Side-chain swaps in an antibody Fv directed at a DZANK-type domain

The target was a DZANK-type domain-containing protein from Acidimicrobiales, with the sequence: MSNSAGSTDSTGSTGSALHCTSCGRPSSECAGCGRELDPPRFCATCGTRLAVRVSPAGYIGRCKHHGEVARS

The starting Fv, numbered sequentially along each chain, was: VH: EVQLVQSGAEVKKPGESLKISCKGSGYTFKDFDIGWVRQMPGKGLEWMGYILPLNSKTRYSEKFKVQVTISADKSISTAYLQWSSLKASDTAMYYCARENMRNVLGYFLDVWGQGTLVTVSS VL: DIVMTQTPLSLSVTPGQPASISCRSSQSLLNSVGVNLLHWYLQKPGQSPQLLIYEASNRFSGVPDRFSGSGSGTDFTLKISRVEAEDVGVYYCMQDYNIPDTFGQGTKVEIK

All structures and binding outcomes described here were computed predictions, untested by experiment.

The first trial, light-chain D101E in CDR-L3, was predicted to be neutral. Glutamate kept the salt bridge that aspartate had made with target K64, which also gained contacts with heavy-chain D33 and Y50. Either acid apparently fitted, and the starting design remained the incumbent.

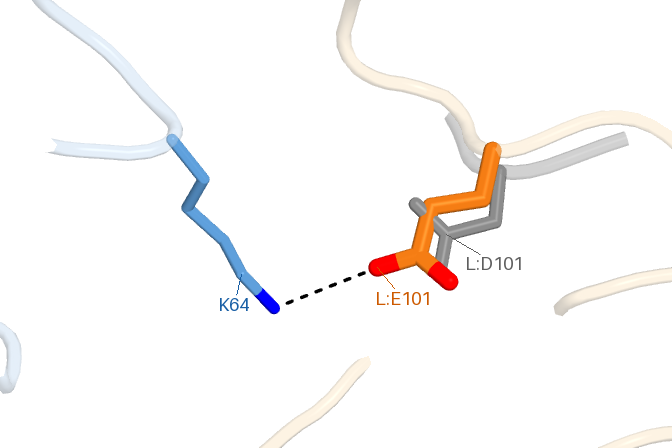
Light-chain D101E beside target K64, with the old side chain in gray, the new one in orange and the target in blue. The close-ups each come from a single predicted structure, whose polar contacts are dashed; the text counts only contacts that most of the models share.

With heavy-chain Y107E in CDR-H3, predicted affinity decreased sharply. The tyrosine had lain against target A51, R62 and K64 and hydrogen-bonded to their backbone and that of R49. The variant could not be placed reliably, suggesting that a negative charge was no substitute for the ring, even among basic residues.

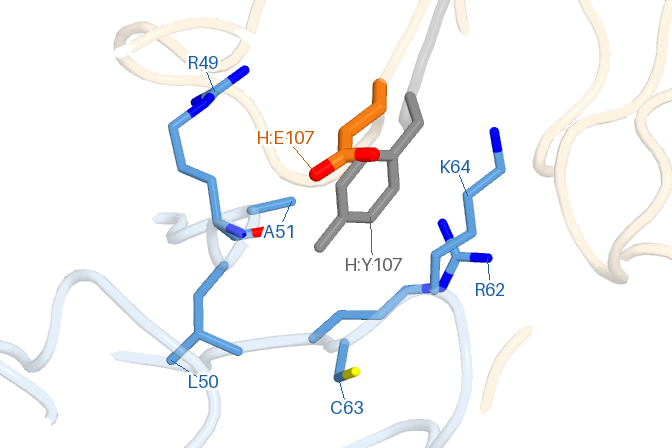
Heavy-chain Y107E, overlaid on the earlier pose, with target R49, A51, R62 and K64.

Heavy-chain N103V, in the same loop, was predicted to bind far worse. The asparagine had hydrogen-bonded to the backbone of target strand residue V54. No dependable complex emerged for valine, plausibly because its side chain cannot form such a bond.

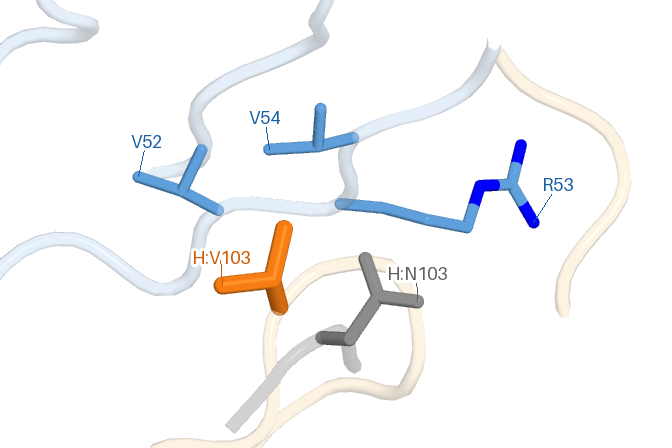
Heavy-chain N103V, overlaid on the earlier pose, with target V52, R53 and V54.

The fourth trial, heavy-chain L105V in CDR-H3, was predicted to be severely damaging. Leucine had rested on target R53, I60 and R62, with a backbone hydrogen bond to R62. The variant's binding mode was uncertain, but the shorter, β-branched valine may have been unable to span this strand surface.

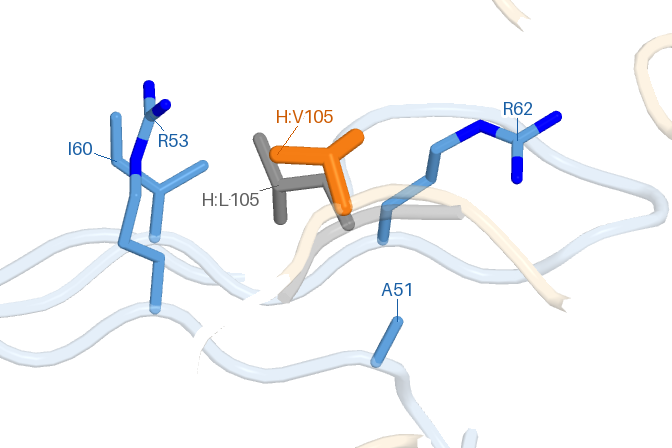
Heavy-chain L105V with target A51, R53, I60 and R62.

When heavy-chain E99D/light-chain L37W altered CDR-H3 and CDR-L1 together, the modelled interface deteriorated greatly. The glutamate had formed a salt bridge with target K64, and the leucine had packed against target R62. A shorter acid or a crowding indole could have been responsible, but neither swap was tried alone and the pair gave no trustworthy structure.

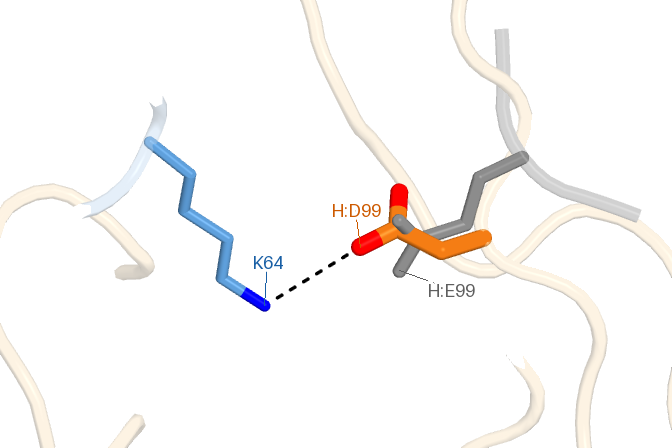
Heavy-chain E99D with target K64.

Heavy-chain F32Q in CDR-H1 was predicted to be tolerated, without benefit. Neither residue touched the target consistently, which probably explained the indifference, although heavy-chain V104 lost its backbone hydrogen bond to target V52. The swap was not kept.

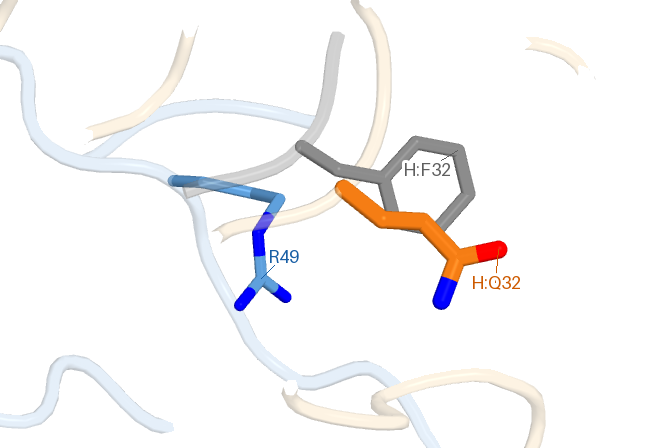
Heavy-chain F32Q with target R49.

In the seventh trial, heavy-chain E99L was predicted to be highly deleterious. Leucine could not replace the salt bridge to target K64, and the Fv found no convincing placement. Together with the earlier aspartate variant, this hinted that both charge and reach mattered, though the evidence on reach came from a paired swap.

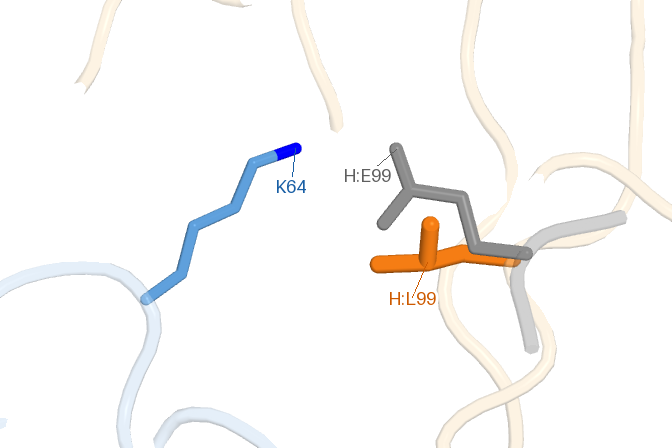
Heavy-chain E99L, overlaid on the earlier pose, with target K64.

Heavy-chain K30T in CDR-H1 increased predicted affinity. Lysine had made no lasting target contact, whereas threonine formed a backbone hydrogen bond to target R49. Heavy-chain L52 and K57 also came to pack against target T48 and G47, respectively, so the gain may have reflected a resettling of the loops. This variant became the incumbent.

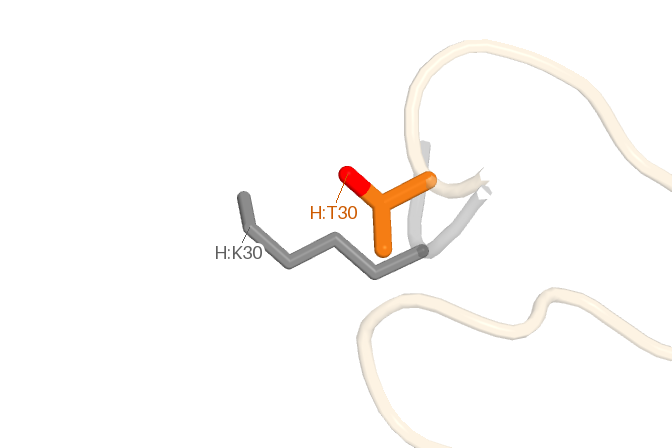
Heavy-chain K30T, with no target residue near enough to draw.

The pair heavy-chain D31L/Y50K, spanning CDR-H1 and CDR-H2, was predicted to bind much worse than the new incumbent. The aspartate had made a backbone hydrogen bond to target R49, and the tyrosine a hydrogen bond to target H65. Removing an acid and adding a base probably suited this basic surface poorly, but the complex was too uncertain to apportion blame.

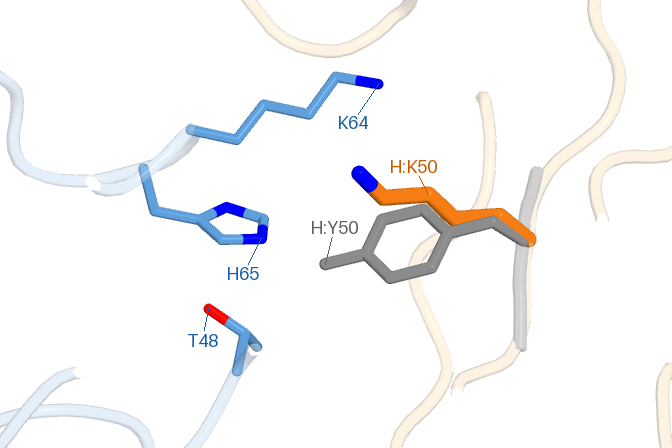
Heavy-chain Y50K, overlaid on the earlier pose, with target T48, K64 and H65.

On its own, heavy-chain Y50L made the modelled interface deteriorate steeply. Leucine had neither the aromatic ring nor the hydroxyl with which tyrosine had reached target H65. Either loss might have mattered, and no reliable arrangement was available to distinguish them.

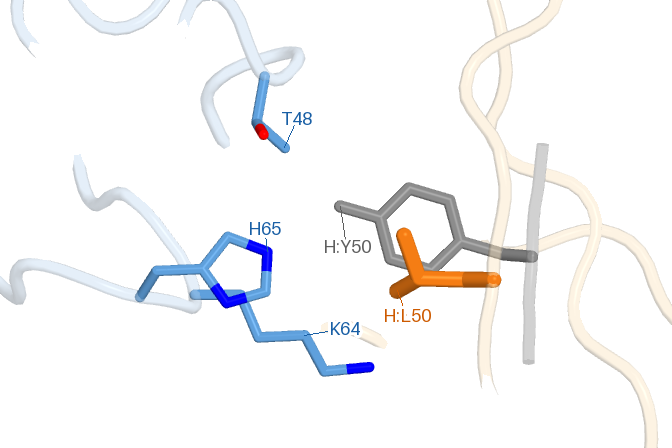
Heavy-chain Y50L with target T48, K64 and H65.

The eleventh trial, heavy-chain N103G, was predicted to be very damaging. In the incumbent, this asparagine paired its backbone with target V52 and hydrogen-bonded to the backbone of V54. Glycine, like valine, left the binding mode unresolved. Since these dissimilar residues both lack the amide, that group was probably important, although glycine may also have loosened the loop.

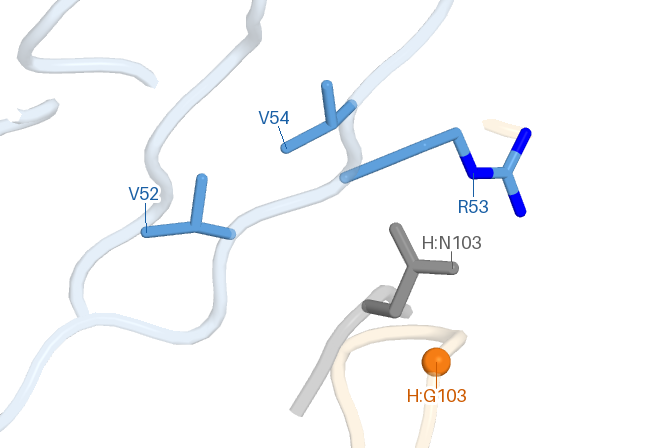
Heavy-chain N103G with target V52, R53 and V54.

For heavy-chain L105N/light-chain Y97L, in CDR-H3 and CDR-L3, predicted affinity decreased greatly. Both original residues had made backbone hydrogen bonds to target R62, and the leucine had covered target R53 and I60. Lost nonpolar packing was a plausible cause, but no credible complex was obtained and the light-chain swap could have contributed.

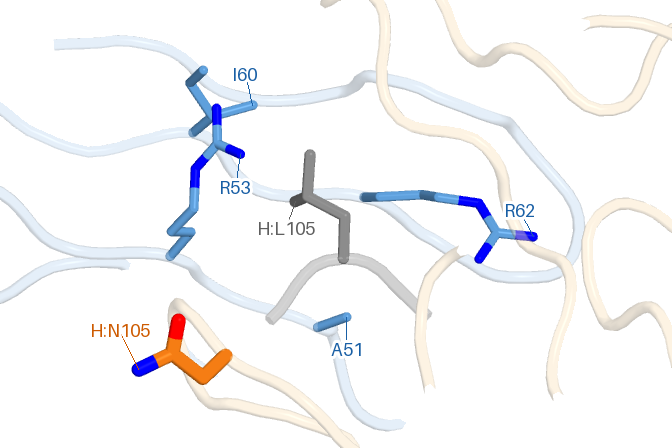
Heavy-chain L105N, overlaid on the earlier pose, with target A51, R53, I60 and R62.

Heavy-chain M101S in CDR-H3 was predicted to be advantageous. Methionine had packed along target R49, L50 and A51; serine retained only the A51 contact and the backbone pairing with target V52. Meanwhile, heavy-chain D31 gained a salt bridge to target R41, heavy-chain D33 packed against target R49, and heavy-chain K57 hydrogen-bonded to target H19. The smaller residue may have let neighbouring loops approach more closely. It joined K30T in the incumbent.

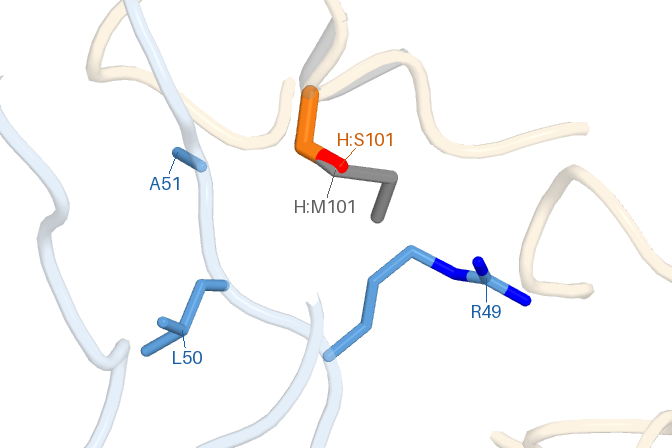
Heavy-chain M101S with target R49, L50 and A51.

In the fourteenth trial, heavy-chain Y50N was predicted to bind worse. Asparagine lost the hydrogen bond to target H65 and only grazed K64. Heavy-chain T30 and D33 lost their hold on target R49, and new bonds from heavy-chain N55 to the target backbone at G24 and G47 apparently did not compensate. The penalty was milder than for leucine, albeit against a different incumbent, and again suggested that tyrosine's size was useful.

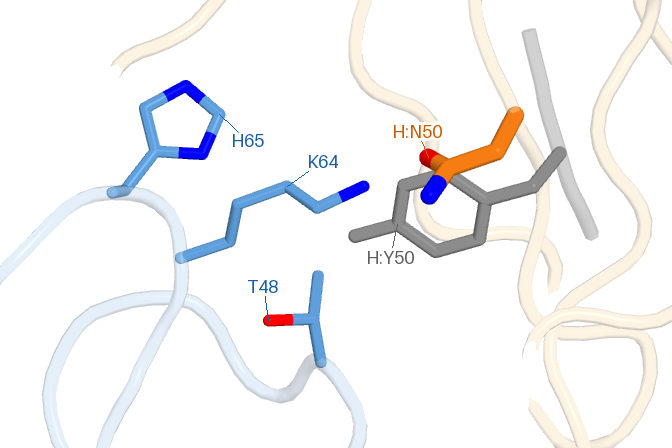
Heavy-chain Y50N with target T48, K64 and H65.

With heavy-chain L52D/light-chain V33D, in CDR-H2 and CDR-L1, the modelled interface improved. Heavy-chain position 52 exchanged packing against target F42, T48 and R49 for a salt bridge to R49. Light-chain D33 kept valine's contact with target I60 and added a salt bridge to R71, though it lay near the like-charged target E68. Among other shifts, heavy-chain L54 gained contacts with target C23 and R25, while heavy-chain Y50 lost its bond to target H65, implying that this bond alone did not explain the tyrosine's value. Charge complementarity probably drove the gain, but neither swap could be credited separately. Both were carried forward.

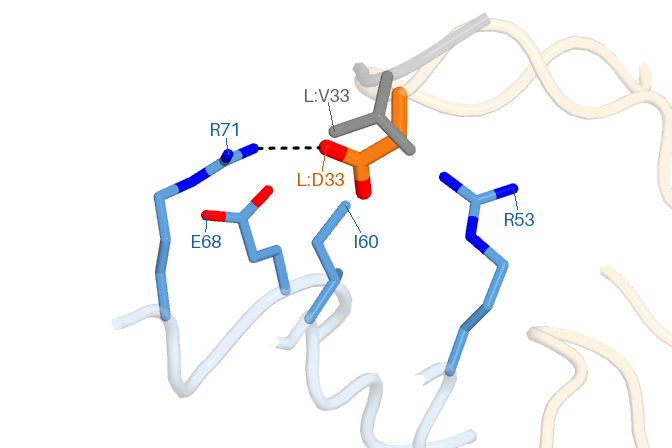
Light-chain V33D with target R53, I60, E68 and R71.

Heavy-chain L105D was predicted to be deleterious. Aspartate formed salt bridges with target R53 and R62 and still lay against R62, but gave up leucine's packing on R53 and I60 and its backbone hydrogen bond. The light chain gained polar contacts with the same arginines, yet its D33 and L37 lost their packing, and heavy-chain Y107 lost its bond to the backbone of target K64. As with valine and asparagine, leucine's nonpolar reach seemed hard to replace, and the incumbent stood.

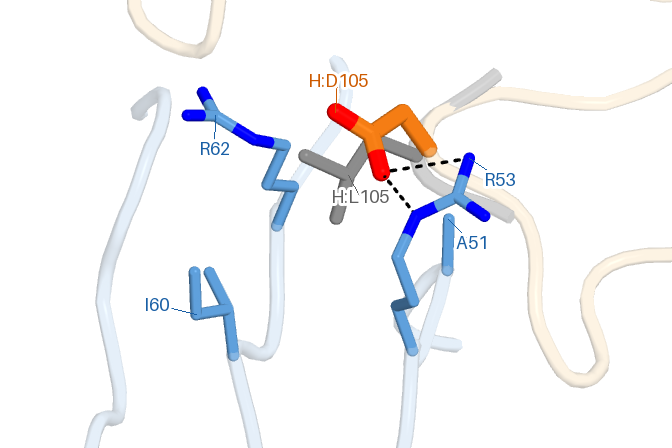
Heavy-chain L105D with target A51, R53, I60 and R62.

Light-chain N31F in CDR-L1 was predicted to be beneficial. Asparagine had merely brushed target R62, whereas phenylalanine spread across R62, G67 and E68, presumably filling an underused surface. Light-chain S32 gained a hydrogen bond to target E68, and light-chain D33, no longer close to that acid, formed a salt bridge with target R53. Heavy-chain Y107 regained packing against target R62 as heavy-chain L105 lost it. The swap was retained.

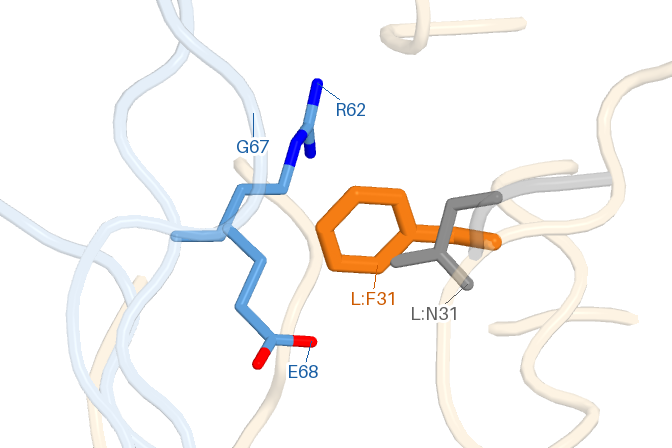
Light-chain N31F with target R62, G67 and E68.

The best design overall therefore carried heavy-chain K30T/L52D/M101S and light-chain N31F/V33D. It was predicted to bind far better than the start, although its interface was modelled with only moderate confidence. Its sequence was: VH: EVQLVQSGAEVKKPGESLKISCKGSGYTFTDFDIGWVRQMPGKGLEWMGYIDPLNSKTRYSEKFKVQVTISADKSISTAYLQWSSLKASDTAMYYCARENSRNVLGYFLDVWGQGTLVTVSS VL: DIVMTQTPLSLSVTPGQPASISCRSSQSLLFSDGVNLLHWYLQKPGQSPQLLIYEASNRFSGVPDRFSGSGSGTDFTLKISRVEAEDVGVYYCMQDYNIPDTFGQGTKVEIK

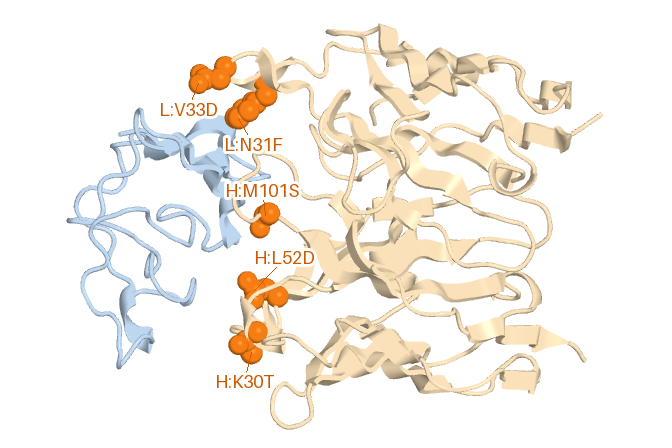
The final complex, with the target in pale blue, the binder in pale orange and side chains differing from the start as orange spheres.

Taken together, the predictions favored a CDR-H3 fitted closely to the target's strands: heavy-chain Y107 for aromatic packing and hydrogen bonds, N103 for an amide facing the target backbone, L105 for nonpolar cover of target R53 and I60, and a small serine at 101. Around this core they preferred tyrosine at heavy-chain 50, threonine at heavy-chain 30 and phenylalanine at light-chain 31.

They also favored acids facing the target's basic residues, with heavy-chain E99 and either acid at light-chain 101 meeting K64 and, as a jointly tested pair, heavy-chain D52 meeting R49 and light-chain D33 meeting R53 and R71. They disfavored introducing acids at the expense of heavy-chain L105 or Y107, shortening that leucine, removing the charge of heavy-chain E99 or the amide of heavy-chain N103, and replacing heavy-chain Y50 with a smaller, nonaromatic residue.